Client: The site on this target includes the methionine that opens its chain, a flexible, greasy residue. The target is a Phytophthora protein containing a Crinkler effector N-terminal domain.

Target: MVLLNYALVGERGVSSIIVDELMTVAILKKEIKKDNPATITGDAKDLQLYLAKKQDEWLPDNGALNTLLESEIDTSSYLHMRGLWELRKPELFGPGVSLGKKVVHVLVVVPTEKRAASDPVPALDRCI

Starting binder, a 63-residue minibinder: NLLKEYFLKKEFEKLLKIFEKNASSSQEKLKKRVVRLFYESRSYEYKERIYEIFSEFIYYNFQ

A model of the two together, with the target as the first chain:
Amino acid sequence: MVLLNYALVGERGVSSIIVDELMTVAILKKEIKKDNPATITGDAKDLQLYLAKKQDEWLPDNGALNTLLESEIDTSSYLHMRGLWELRKPELFGPGVSLGKKVVHVLVVVPTEKRAASDPVPALDRCI
Amino acid sequence: NLLKEYFLKKEFEKLLKIFEKNASSSQEKLKKRVVRLFYESRSYEYKERIYEIFSEFIYYNFQ
């Protein structure tokens, strides 16, 4: 069992979830959608999850995080979490990984629907 | 055994009261998940692990 802190890109604030490290990232996406039914209305598989670790440090849960979440995030700075990976993978949340305190572990990108009509400011789409 | 499960349940209920006094509306999702995981588990060790994680969360967020 592990407690993970996650943030939805484009929204302020951090949420917490308790999950089993034996779960895959694909299952974690389903659990995140289950906890956010009003915000995440599309398929859970379409969520893009990124490890919130930069230069071997978790992002602090502070005002700078809220600014980052409201800006154009460069997702190439963060490890993309692949759906078939288990959360216990050493690169993710394996036994030797310190989770720290008052930090974010996962950045969640919710895909925006793009119709034939114009999308004036798709801040998240530039990272995918 | 039944005695240790009874005492663990009582300690967990104390944590829930602390959480309910202090939590923001954004933390209600965590409460719902923790309650489900604790009461649905048939393993004492799993319940104890849930209790430990929730206790740490409360200690660091509501101190």

Consultant: All structures and binding effects here are computed, not measured. Each variant is compared with the reference, the best design so far. Initially that is the starting binder, which has no reliable placement on the target.

Client: Take L30K+R33Y+L37I, in binder helix 2, with no contacts established. Stronger binder, weaker binder, or no change?

Consultant: Weaker, by prediction. The variant has no reliable placement either, so contacts cannot say why.

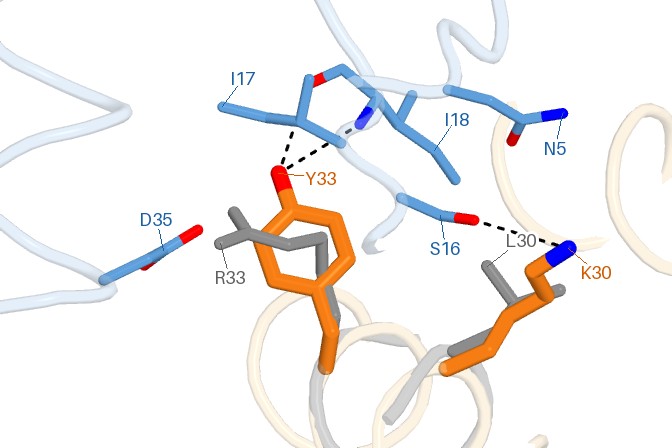
Binder R33Y and L30K, overlaid near target N5, S16, I17, I18 and D35, with old side chains gray, new ones orange and target residues blue. In every panel, a dashed line is a polar contact in that particular model; some don't hold up in repeat predictions, and the text doesn't count them.

Client: What would you expect from E20K, a charge reversal in helix 1, also without known contacts?

Consultant: Expect roughly unchanged binding. The placement remains uncertain, and the reference stays.

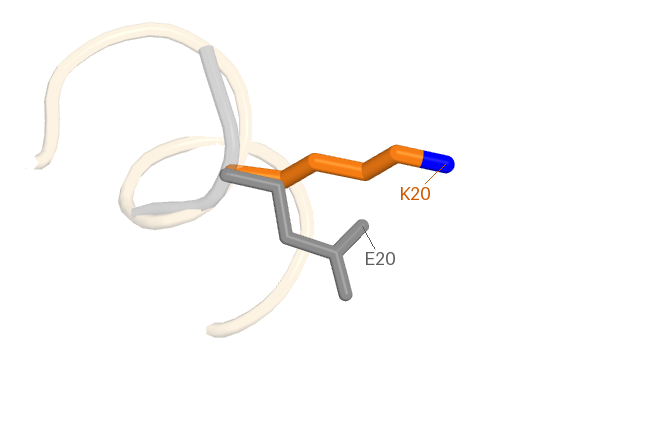
Binder E20K, with no target residue close enough to draw.

Client: Rate I53L, in helix 3 of the still unplaced binder.

Consultant: Beneficial, most likely, and it becomes the reference. A defined complex emerges, with binder L53 against target M1, V2 and I18. Leucine branches farther from the backbone than isoleucine, which probably suits both the helix and this hydrophobic patch.

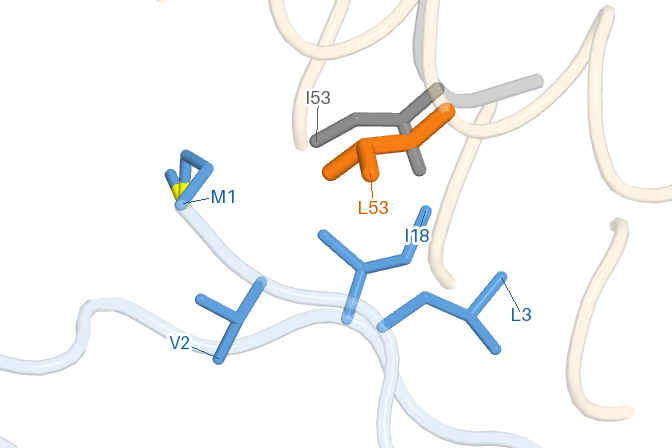
Binder I53L beside target M1, V2, L3 and I18.

Client: Binder R33 lies against target I17, I18 and E31, hydrogen-bonds to the E31 backbone and forms salt bridges with E31 and D35. Binder R49 touches target M1 and hydrogen-bonds to its backbone. What is the effect of R33A+R49M+L53M?

Consultant: Negative, and strongly so in the prediction. The complex loses definition. Both arginines' polar interactions are forfeited as the leucine changes, so the blame cannot be divided.

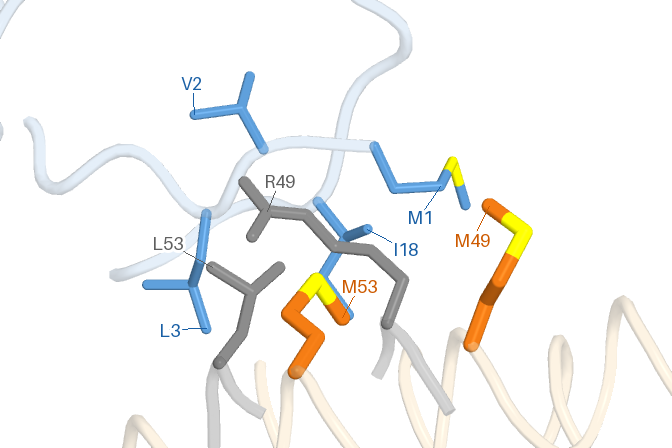
Binder L53M and R49M near target M1, V2, L3 and I18.

Client: Is R33S alone, removing that arginine from target I17, I18, E31 and D35, a stronger binder?

Consultant: No, it is predicted to be weaker. Serine makes no lasting contact, although binder L30, V34 and I50 pick up target I17, I18 and M1, respectively. That packing apparently cannot replace a long side chain that covers hydrophobic residues and ends in a positive charge beside acids.

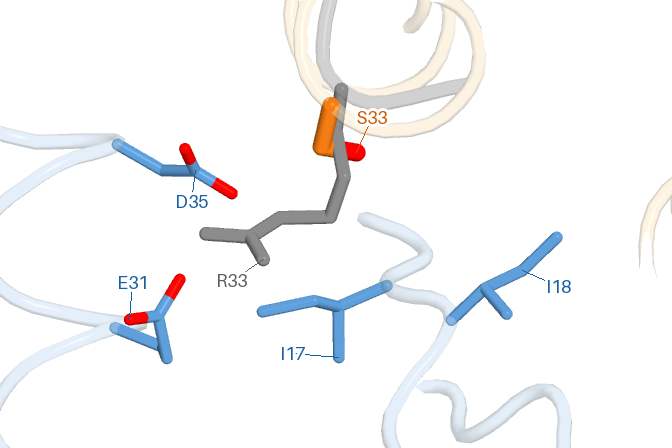
Binder R33S near target I17, I18, E31 and D35.

Client: R49K+L53V alters the arginine bonded to target M1 and the leucine on target M1, V2 and I18. Stronger, weaker or unchanged?

Consultant: Weaker, as modelled, with no dependable placement. Valine is shorter and branches early, like the original isoleucine, so it may fit poorly, but the lysine's share is unresolved.

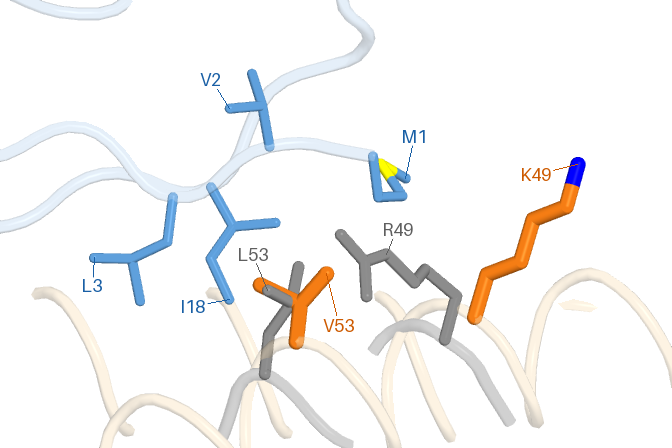
Binder L53V and R49K near target M1, V2, L3 and I18.

Client: What about E20K+Y60D? Binder E20 has no lasting contact, while Y60, in helix 3, rests on target K101.

Consultant: Expect stronger binding, probably; this is the new reference. Binder D60 keeps the contact and adds a salt bridge to that loop lysine. This is the likely source, since binder K20 stays off the target and made no difference alone earlier.

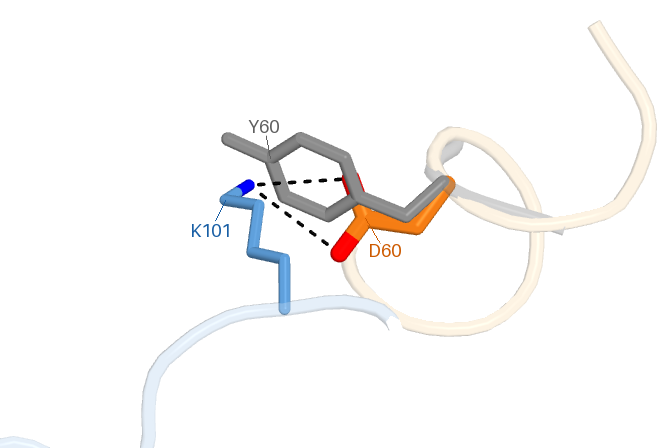
Binder Y60D beside target K101.

Client: How does S25P+E28M+V35K rate? These helix 2 residues have no consistent target contacts.

Consultant: Neutral, most likely. Their replacements have none either. Binder K29 gains contact with target N36, but the reference stands.

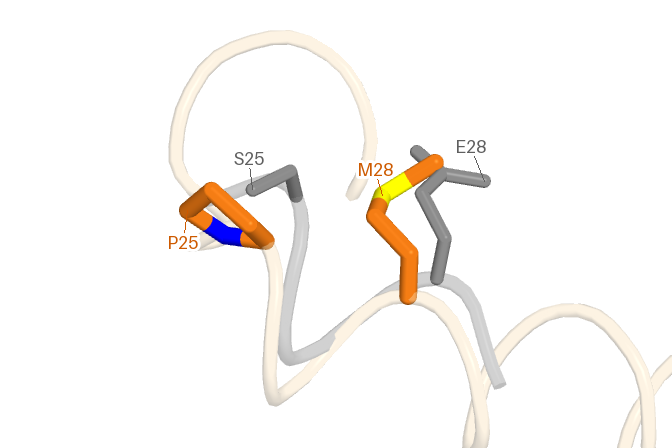
Binder S25P and E28M, with no target residue in drawing range.

Client: What does E13Q do? That helix 1 glutamate is off the interface.

Consultant: Neutral, computationally. Glutamine is off it too, so this charge appears to matter little.

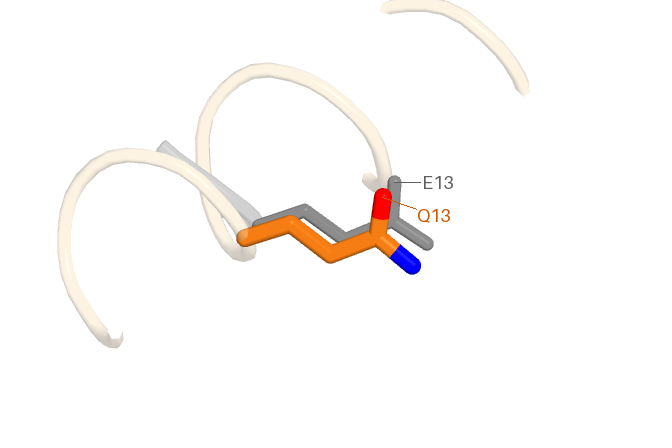
Binder E13Q, with no target residue nearby to show.

Client: Does R33H+R49M+F57L bind more strongly? The arginines engage target I17, I18, E31, D35 and M1, and binder F57, in helix 3, covers target L3 and S16.

Consultant: No, it is predicted to be far weaker, with no settled complex. Histidine lacks arginine's reach and dependable charge, methionine lacks its hydrogen-bond donors, and leucine offers less surface than phenylalanine. Any could contribute.

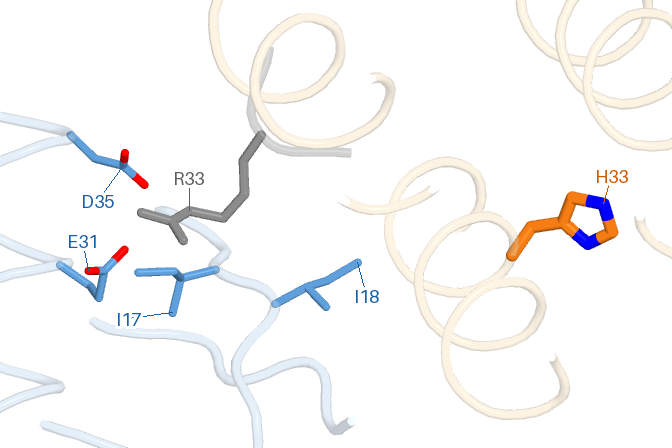
Binder R33H, overlaid on the reference complex near target I17, I18, E31 and D35.

Client: Binder K29 hydrogen-bonds to target N36, V34 grazes target I18, and L53 sits on its patch. Is K29D+V34T+L53M stronger, weaker or unchanged?

Consultant: Much weaker, by prediction, and no longer reliably placed. Aspartate may be unwelcome near target D35, and flexible methionine may fit less snugly than leucine. No substitution is isolated here.

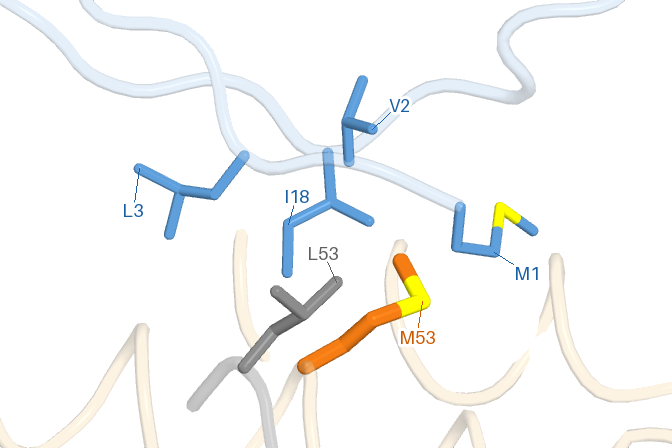
Binder L53M, overlaid on the reference complex near target M1, V2, L3 and I18.

Client: What should I expect from E28M+Y46K? Neither old residue, in helices 2 and 3, holds on to the target.

Consultant: Probably stronger binding, and the pair is carried forward. Binder K46 now lies against target M1, while M28 stays clear. Lysine's hydrocarbon stem may help enclose the target methionine, though it is not tried alone.

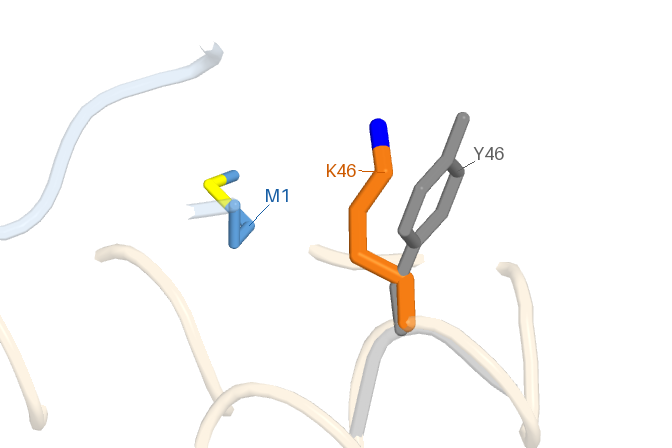
Binder Y46K beside target M1.

Client: Rate L30W+I50M+F57W. Binder L30 meets target S16 and I18, I50 brushes target M1, and F57 covers target L3 and S16.

Consultant: Very harmful, most likely. No trustworthy placement remains. The tryptophans may be too bulky against the target's strand, although the methionine could also contribute.

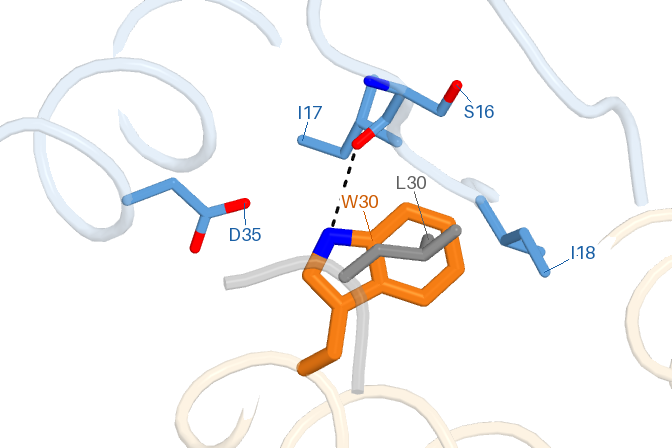
Binder L30W near target S16, I17, I18 and D35.

Client: And K29P+L30D+L53F? Binder K29 now hydrogen-bonds to target S15 and N36 and touches D35; the leucines hold their hydrophobic contacts.

Consultant: Negative, by a large predicted margin. The binder shifts. Its P29 still touches target D35 but loses the hydrogen bonds. Its D30 meets target I17 and I18 and bonds to the I18 backbone, yet brings negative charge near D35. Its F53 keeps leucine's partners.

Elsewhere, binder R33 and L37 leave target I18, and R49 loses its hydrogen bond. New contacts join binder V34, L37 and K46 to target I18, M23 and D20, respectively, but apparently cannot offset the losses and repulsion.

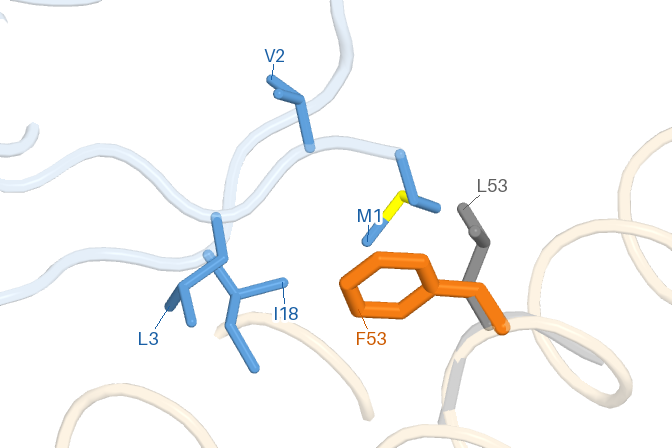
Binder L53F, overlaid with the old binder near target M1, V2, L3 and I18.

Client: Is L15A+S25P+V34A stronger? Binder L15, in helix 1, and S25 are off the interface, while V34 only skims target I18.

Consultant: Yes, stronger in the model, so it becomes the reference. Binder A15 and P25 stay away, and A34 still skims target I18. However, binder L30 gains target I17, and L53 gains target L3. The helices may settle more closely, but no single substitution can claim that.

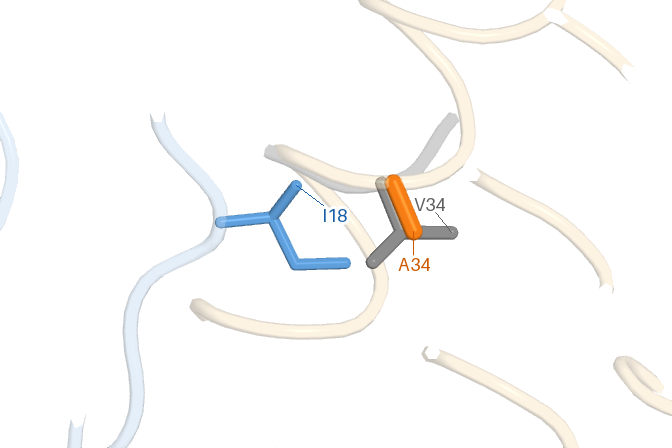
Binder V34A beside target I18.

Client: Binder L37 contacts target M1 and I18, L53 contacts M1, V2, L3 and I18, and F57 contacts L3 and S16. Is L37E+L53F+F57Y stronger, weaker or unchanged?

Consultant: Far weaker, as computed, with the placement lost. Glutamate brings charge to a hydrophobic patch, and phenylalanine may crowd leucine's spot. The tyrosine's effect cannot be separated.

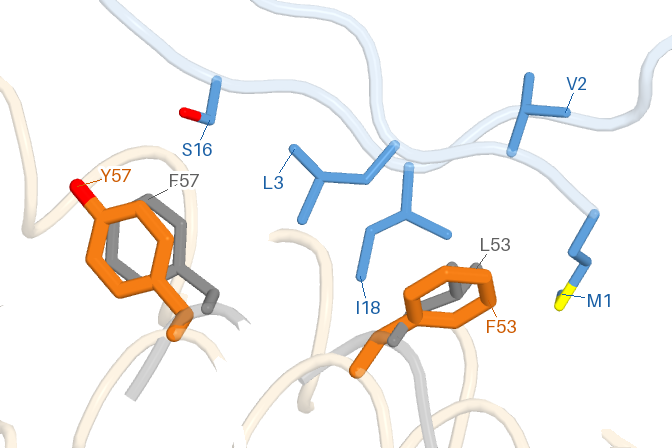
Binder L53F and F57Y near target M1, V2, L3, S16 and I18.

Client: What would you expect from V35K+R49K+F57Y? Binder V35 lacks contacts, R49 touches and hydrogen-bonds to target M1, and F57 covers target L3 and S16.

Consultant: Expect stronger binding, probably, and a new reference. Binder K35 stays clear, K49 touches target M1 without the hydrogen bond, and Y57 keeps phenylalanine's partners. These contacts do not explain the gain. They do suggest that the earlier setbacks involving R49K and F57Y owed more to their companion substitutions.

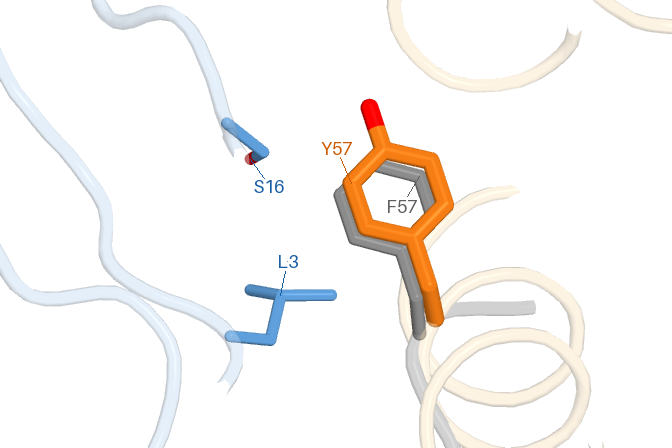
Binder F57Y beside target L3 and S16.

Client: Which design is best overall?

Consultant: That one, carrying L15A+E20K+S25P+E28M+V34A+V35K+Y46K+R49K+I53L+F57Y+Y60D. Its interface is confidently modelled, and its predicted binding is far better than the starting binder's.

Final binder: NLLKEYFLKKEFEKALKIFKKNASPSQMKLKKRAKRLFYESRSYEKKEKIYELFSEYIYDNFQ

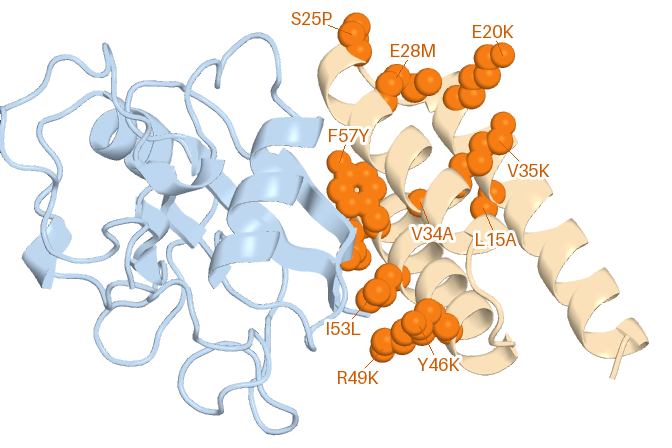
The final complex, with the target pale blue, the binder pale orange and side chains changed from the start as orange spheres.

Client: So what does this target want from a binder?

Consultant: The predictions favor hydrophobic cover for target M1 and the strand residues V2, L3, I17 and I18, supplied by binder helices 2 and 3. Leucine at binder position 53 is central, supported by L30, L37, I50 and a phenylalanine or tyrosine at 57. The stems of binder K46 and K49 also lie against target M1.

Around that core, they favor matched charges: binder R33 reaching target E31 and D35, binder R36 pairing with target E31, binder K46 with target D20, and binder D60 with target K101. Binder K29 adds hydrogen bonds to target S15 and N36.

They disfavor shortening binder R33 or replacing L53. On the less certain evidence of combined substitutions, they also disfavor acids at binder positions 29, 30 and 37, and tryptophans at 30 and 57.